The target is an anti-sigma factor antagonist from Bacteroidota, possibly just one domain of the protein. Its site is a mostly helical surface where small residues lie beside leucines and other nonpolar side chains.

Target sequence: MQIEQLPNGEKEHLRLSLRGELDALTAPKLYEEISRLVQERPGLQKITLHCRDLVYLSSAGAGILLMCMDNFAPKGITLELAEVQPEVYNILDLLGLTKLMSVSHA

The starting design is an 87-residue minibinder: SSLKEKILKLLEKISDILQKIVKKIEKSDDGNEKIEEKIKILLIMIMYFIAYFIFNDDDDDEDADKEAVEFLEELLKKVEEYKKENQ

Co-folded model of the target and the binder:
Amino acid sequence: MQIEQLPNGEKEHLRLSLRGELDALTAPKLYEEISRLVQERPGLQKITLHCRDLVYLSSAGAGILLMCMDNFAPKGITLELAEVQPEVYNILDLLGLTKLMSVSHA
Amino acid sequence: SSLKEKILKLLEKISDILQKIVKKIEKSDDGNEKIEEKIKILLIMIMYFIAYFIFNDDDDDEDADKEAVEFLEELLKKVEEYKKENQ
Repeated sequence: MQIEQLPNGEKEHLRLSLRGELDALTAPKLYEEISRLVQERPGLQKITLHCRDLVYLSSAGAGILLMCMDNFAPKGITLELAEVQPEVYNILDLLGLTKLMSVSHA
Repeated sequence: SSLKEKILKLLEKISDILQKIVKKIEKSDDGNEKIEEKIKILLIMIMYFIAYFIFNDDDDDEDADKEAVEFLEELLKKVEEYKKENQ
């Protein structure tokens, strides 16, 4: 899986592009990278994960997204998923994450 | 480390099979809503356990890990049998 920071004009908004598969093998690295970027950006208020090229999500991947949300909420940081492909959206919905965070379709 | 990796792989595989079972029940006109709901709850519990397991890997209890592997291997067999019998 590849993680790329997308440029934007707002310091309070971190935009990341996710490409490939989010599963037990890749999820710890995603968490480490996001956590590092959060620590480097005081005043951060929102993180958007752009999932256009995310083609697979496992239960471990969904669990990591939940842990990200739980760890960032006390810091005032909102996590959202954008451009989510139908198959990945259905998994997020099945596991209840669409009720807990903002998830939009591709 | 090796036993914990095996536990994680077993949980992922069980979850994948259960997701496929639920998807098939949802497409059926006369799907069993009670079984579907129970499997969805189990899937959510497995997701939380996997997340906890990844982030709280500080406990080195090899005997407990061996028991978990044996339990999950048996559970996997039962889940696989259920899928075959309901196909």

At the start, binder helix 1 makes hydrogen bonds around target Ala24 and Ser58 to Ala60, while helix 2 lies across target Gly63, Met67, Leu94 and Leu95. However plausible they seem, the structures and binding effects described here are all computed, not measured. Each step modifies the working design, the best one so far, and is compared with it.

I'd call the first step, Glu12→Asn with Glu26→Arg, a predicted winner for binding the target. On helix 1, Glu12 hydrogen-bonds to target Ser58 and the backbone of Ala24, Ser59 and Ala60. Asn12 keeps the Ala24 bond and adds one to target Asp23, an acid that plausibly prefers a neutral amide as its neighbour. Arg26 brushes target Asn90 and Leu94, where Glu26 has no lasting contact. Binder Asp16 and Gln19 also gain bonds to target Tyr56 and the Leu57 backbone, respectively. The credit cannot be divided, and both substitutions are carried forward.

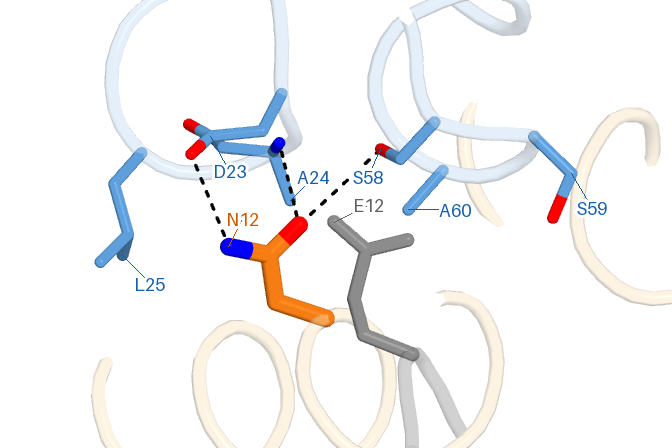
Glu12→Asn, with the old side chain gray, the new one orange, and target residues including Asp23, Ala24 and Ser58 blue. Here and below, any dashes link polar atoms that lie close in one sampled model; the discussion ignores those that don't recur across predictions.

The binder is changed by Leu43→Asn and Ala51→Gln. What follows for predicted binding is severe impairment. In the working design, these helix 2 residues rest against the target, Leu43 on Ser59 and Ala51 on Gly63 and Leu66. The variant cannot be placed reliably, so it is only an inference that burying polar amides here costs too much. Both are dropped.

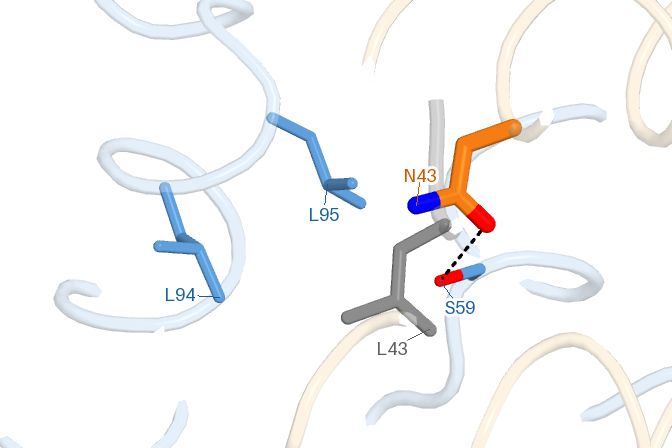
Leu43→Asn beside target Ser59, Leu94 and Leu95.

The Ala51→Gly, Phe55→Ile and Lys78→Ala substitutions leave predicted affinity about the same. Without its methyl group, position 51 only skims the target. Ile55 keeps the phenylalanine's contacts with target Ile64 and Met67 and adds Tyr31, while position 78, on helix 3, stays out of the interface. The binder shifts, trading the Asn12 hydrogen bonds for bonds from Ser15 and Gln19 to target Ser59, perhaps an even exchange. The working design stands.

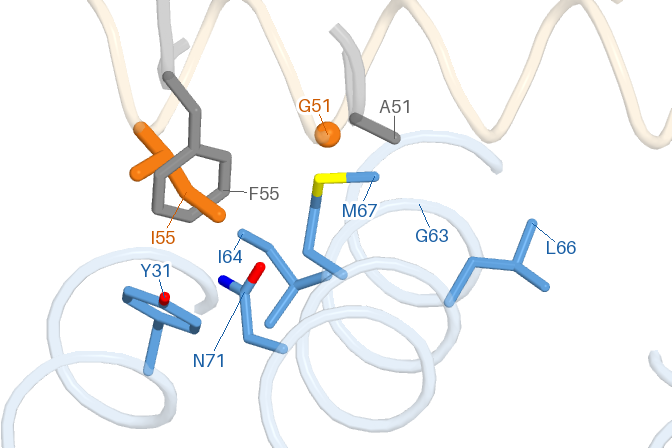
Phe55→Ile and Ala51→Gly with target Tyr31, Gly63, Ile64 and Met67.

I'd call Leu11→Ile, Tyr48→Ile and Phe55→Tyr neutral for modelled binding. Either residue at position 11 just grazes target Ala60, and Ile48 loses most of the tyrosine's contact with target Leu66. Tyr55, with its added hydroxyl, bonds to the target backbone at Ala24 and Ala60 and also reaches Ala27 and Pro28. Gain and loss may cancel, and none of the three is kept.

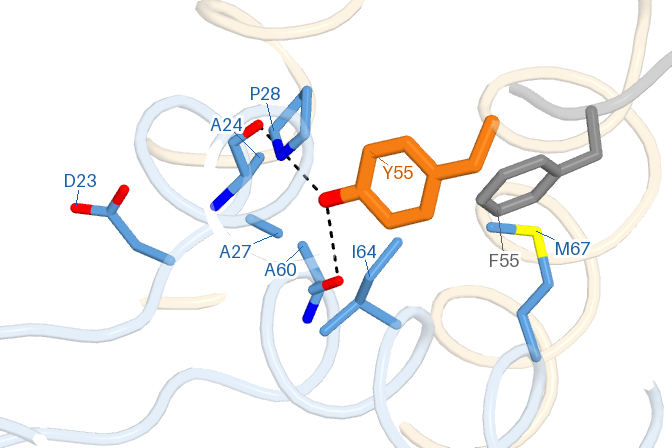
Phe55→Tyr near target Ala24, Pro28 and Ala60, with the old binder overlaid on the new pose.

Helix 1 is changed by Lys9→Met and Lys23→Gln, with no net effect on predicted binding. Met9 lies against target Leu25 just as the lysine does. Gln23 gives up a salt bridge to target Glu87 for a glancing contact with Ile91, which suggests that the bridge is dispensable in this pairing. Neither is adopted.

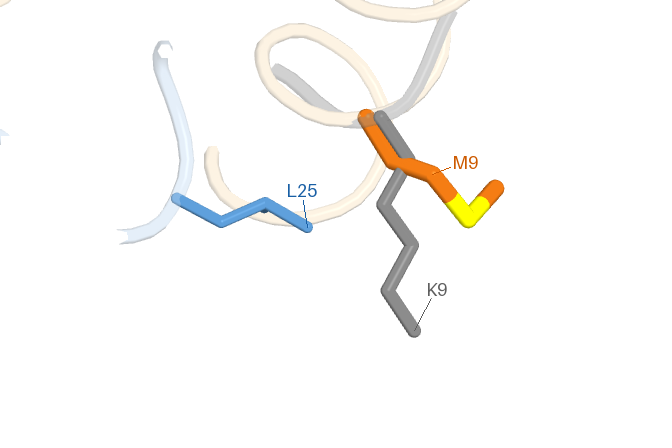
Lys9→Met next to target Leu25.

The Gln19→Lys, Ile50→Glu and Phe55→Val substitutions badly compromise predicted affinity. Gln19 bonds to the target backbone at Leu57 and Ser59, whereas Lys19 bonds to Ser59 and leans on Leu94 and Leu95. Position 50 keeps target Ala60 but loses Gly63, and position 55 swaps target Ile64 for Tyr31. The binder moves, and Asn12 loses its bonds. New contacts from Arg26 to target Asp93 apparently do not compensate, and the set is discarded.

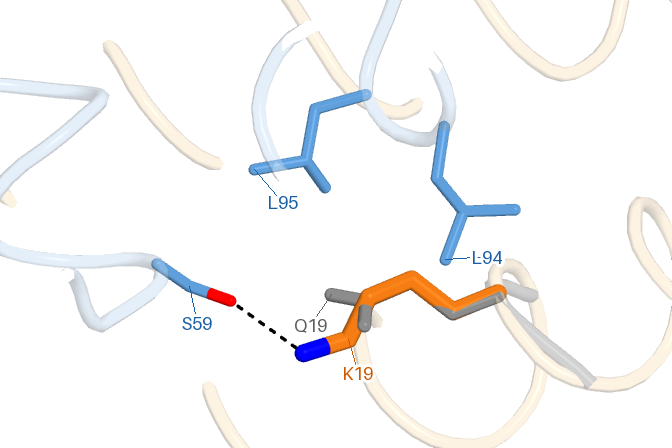
Gln19→Lys near target Ser59, Leu94 and Leu95, with the old binder overlaid on the new pose.

I'd call Asn12→Glu, Gln19→Glu and Ala51→Gly a heavy loser for predicted binding. No dependable bound arrangement emerges. The amides at 12 and 19 both bond to the target backbone, and carboxylates cannot stand in for them as hydrogen-bond donors. Glu12 may also repel target Asp23, while Gly51 removes a methyl group from beside target Gly63 and Leu66. Any of these could contribute, and none is retained.

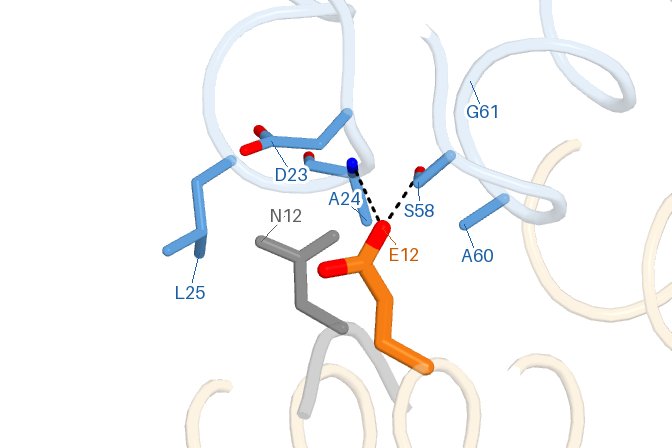
Asn12→Glu with target Asp23, Ala24, Ser58 and Ala60.

The binder is changed by Ile50→Glu and Ala51→Gly, and the predicted result is enhanced binding. Like Ile50, Glu50 sits against target Ala60 and Gly63, but it also meets Gly61 and hydrogen-bonds to the backbone of Gly63 and Ile64. Backbone NH groups near the start of a helix are good partners for a carboxylate. Gly51 makes only light contact and may allow a closer approach. Each substitution has already appeared in a losing set, so context seems to matter. Both join the working design.

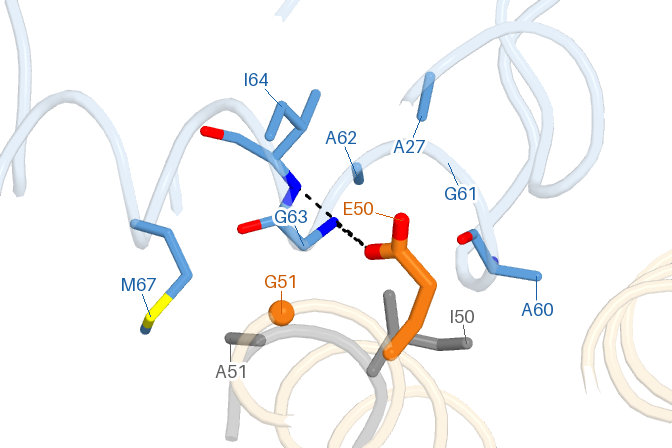
Ile50→Glu and Ala51→Gly beside target Ala60 to Ile64 and Met67.

The Ser2→Ile and Phe71→Lys substitutions spare predicted affinity without adding to it. Position 2, on helix 1, and position 71, on helix 3, have no persistent target contact before or after, which probably explains the indifference. Neither is carried forward.

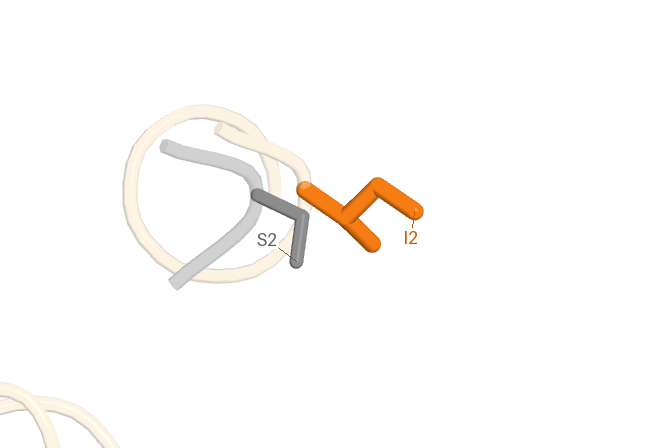
Ser2→Ile, with no target residue near enough to draw.

I'd call Lys40→Tyr with Glu50→Asn a loser for computed binding, by a wide margin. Tyr40 rests on target Leu94 as Lys40 does. The shorter, uncharged Asn50 bonds to the backbone of target Ala60 but lacks the glutamate's bonds to Gly63 and Ile64. That loss is a plausible cause, though the tyrosine cannot be cleared. Both are set aside.

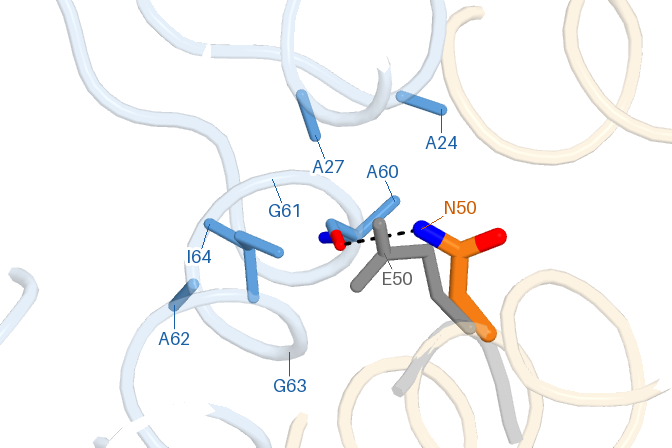
Glu50→Asn with target Ala24, Ala27 and Ala60 to Ile64.

The binder is changed by Asn12→Gln and Tyr52→Leu. What follows is a large predicted impairment. One methylene longer, Gln12 leaves target Asp23 and Ala24 for Tyr56 and Ser58, while Leu52 on helix 2 loses the tyrosine's contact with target Met67. The binder repositions, and Gln19 loses its bonds to the target backbone. Either substitution could be responsible, and the working design is unchanged.

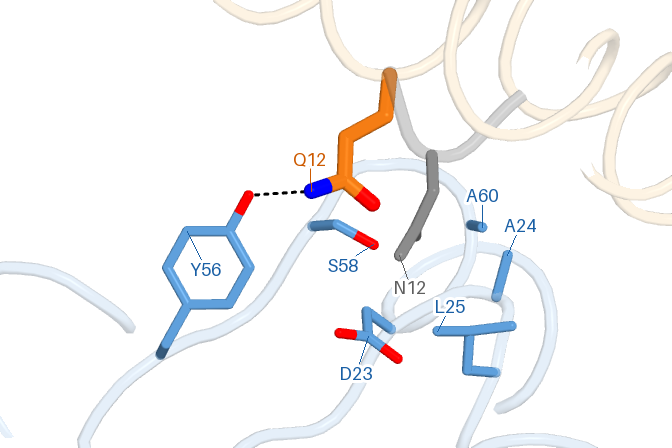
Asn12→Gln among target Asp23, Ala24, Tyr56 and Ser58.

The Leu11→Glu and Glu50→Lys substitutions sharply reduce expected affinity, and the variant has no trustworthy placement. Lysine cannot accept hydrogen bonds from the target backbone at Gly63 and Ile64 as glutamate can. Glu11 also puts a charge where leucine lightly meets target Ala24 and Ala60. Both are plausible penalties, and both substitutions are dropped.

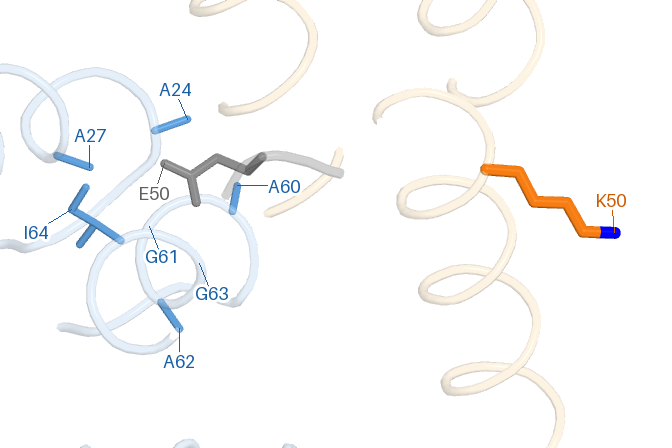
Glu50→Lys near target Ala60 to Ile64, with the variant overlaid on the earlier design's pose.

I'd call Lys9→Ser with Asn12→Gln a major loser for predicted binding. Ser9 loses the lysine's contact with target Leu25, and Gln12 bonds to target Ser59 in place of Asp23 and Ala24. As the binder shifts, its Asp16 and Gln19 lose their bonds to target Tyr56 and Leu57. Glutamine at 12 again accompanies a displaced binder, suggesting that this arrangement suits the shorter amide. Neither is kept.

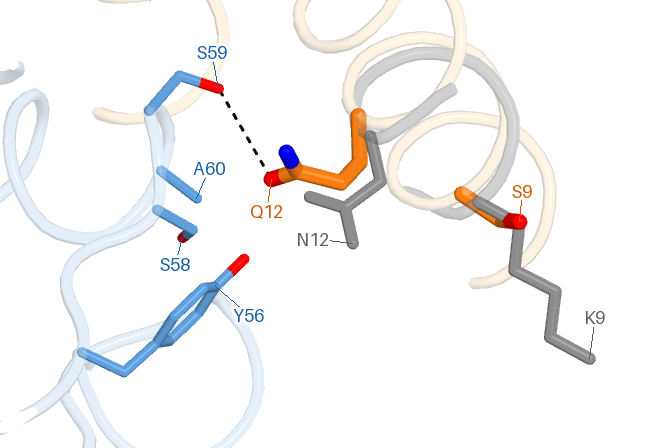
Asn12→Gln and Lys9→Ser near target Tyr56 and Ser58 to Ala60, with the old binder overlaid on the new pose.

The binder is changed by Leu11→Met, Leu43→Pro and Ile54→Gln, and modelled binding is greatly impaired. Beforehand, Leu43 contacts target Ser59, Leu11 is marginal and Ile54 has no regular partner. The variant's contacts are too uncertain to read. Proline lacks a backbone NH and could distort helix 2, but its effect is not isolated. All three are discarded.

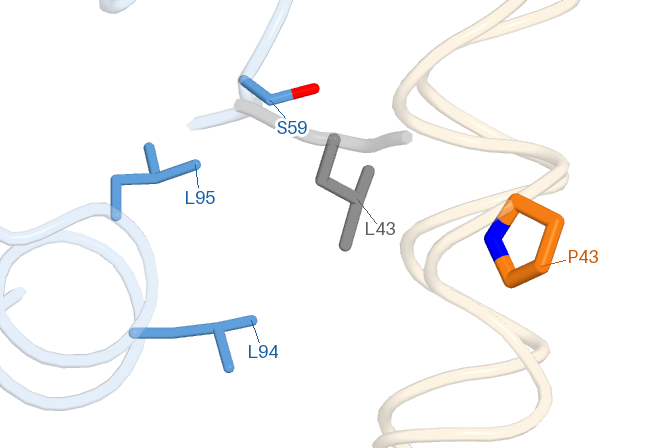
Leu43→Pro near target Ser59, Leu94 and Leu95, with the variant overlaid on the earlier design's pose.

The Lys40→Glu and Glu50→Arg substitutions severely compromise predicted affinity. These two charge reversals on helix 2 leave no credible model of the complex. Arg50, like lysine, is presumably a poor match for the target backbone groups that hold Glu50. Glu40 replaces a lysine lying on target Leu94 and might be repelled by the adjacent Asp93. The working design stands.

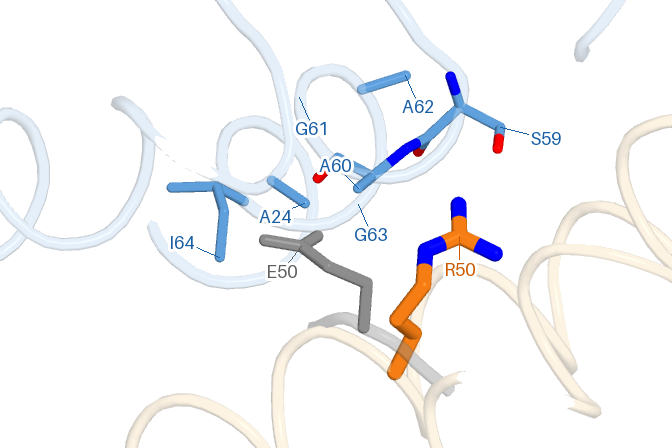
Glu50→Arg with target Ala24 and Ser59 to Ile64.

I'd call Lys40→Gln, Ile54→Leu and Phe55→Val a predicted winner. Where Lys40 simply rests on target Leu94, Gln40 bonds to the backbone of Asp93 and Leu94 and meets Gly96. Leu54 brings an idle position against target Ala24, Ala60 and Ile64, a nonpolar patch suited to leucine, and Val55 keeps target Met67 while adding Tyr31. The binder shifts: Asn12 leaves target Asp23, Arg26 engages target Asp93, and Glu50 now bonds to target Ser59. The gain may come from a better fit at both ends of helix 2, and all three are carried forward.

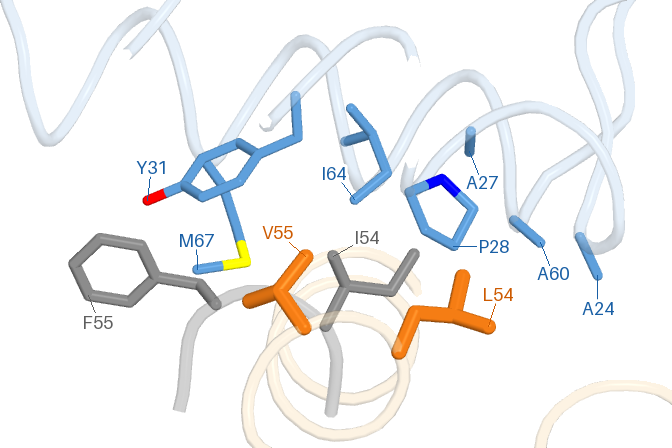
Phe55→Val and Ile54→Leu with target Ala24, Tyr31, Ala60, Ile64 and Met67.

The binder is changed by Ser15→Ile and Ile46→Val, with no net effect on computed binding. On helix 1, Ile15 replaces a hydrogen bond to target Ser59 with simple contact, while position 46 remains outside the interface. Packing elsewhere is reshuffled, with binder Ile44 gaining target Leu66 and binder Leu54 losing target Ile64. These changes may balance, and neither substitution is adopted.

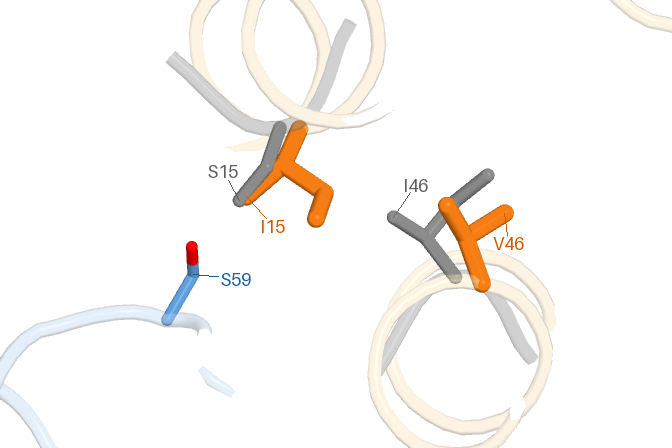
Ser15→Ile and Ile46→Val with target Ser59.

The Ser15→Ile, Glu50→Gln and Val69→Ile substitutions leave expected affinity roughly unchanged. Ile15 again touches target Ser59 without bonding, and position 69 on helix 3 has no stable contact either way. Gln50 preserves the glutamate's bond to target Ser59 and adds one to the Ala60 backbone, suggesting that hydrogen bonding matters more than charge in this pose. None is carried forward.

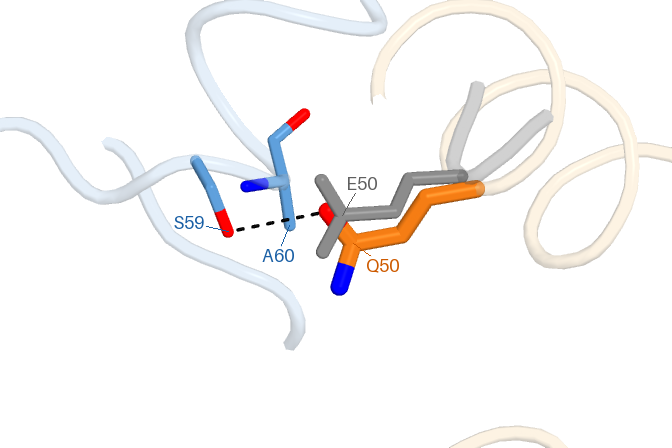
Glu50→Gln beside target Ser59 and Ala60.

The best design overall carries Glu12→Asn, Glu26→Arg, Lys40→Gln, Ile50→Glu, Ala51→Gly, Ile54→Leu and Phe55→Val. It is predicted to bind far better than the start, and its interface is modelled with confidence.

Final sequence: SSLKEKILKLLNKISDILQKIVKKIRKSDDGNEKIEEKIQILLIMIMYFEGYFLVNDDDDDEDADKEAVEFLEELLKKVEEYKKENQ

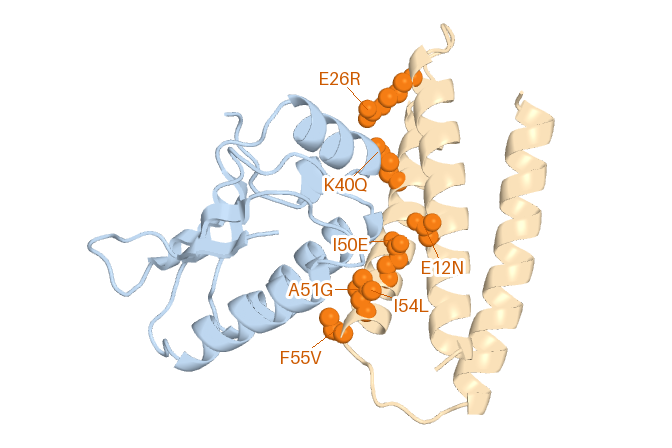
The final complex, with the target pale blue, the binder pale orange and the side chains that differ from the start as orange spheres.

For this target, the predictions favor a largely nonpolar face on binder helix 2. Leu43, Ile44, Met47 and Tyr48 cover target Leu66, Leu95, Leu97 and Leu100, with Tyr48 also bonding to target Asp70. Medium-sized aliphatic residues at 54 and 55 fit the target patch around Tyr31, Ala60, Ile64 and Met67, and position 51 stays small.

They also favor well-placed polar groups: glutamate or glutamine at 50 facing target Ser59, glutamine at 40 for the target backbone at Asp93 and Leu94, and arginine at 26 for a salt bridge to target Asp93. Binder Gln19, Val22 and Lys23 surround target Leu94, while position 15 tolerates serine or isoleucine. Asparagine is favored at 12 in the earlier pose, though it is not among the main final contacts.

The predictions argue against a positive charge or asparagine at 50, asparagine or proline at 43, a charge at 19, and glutamine or glutamate at 12. Each of these warnings comes from combined substitutions, so it may depend on the accompanying changes and on the pose.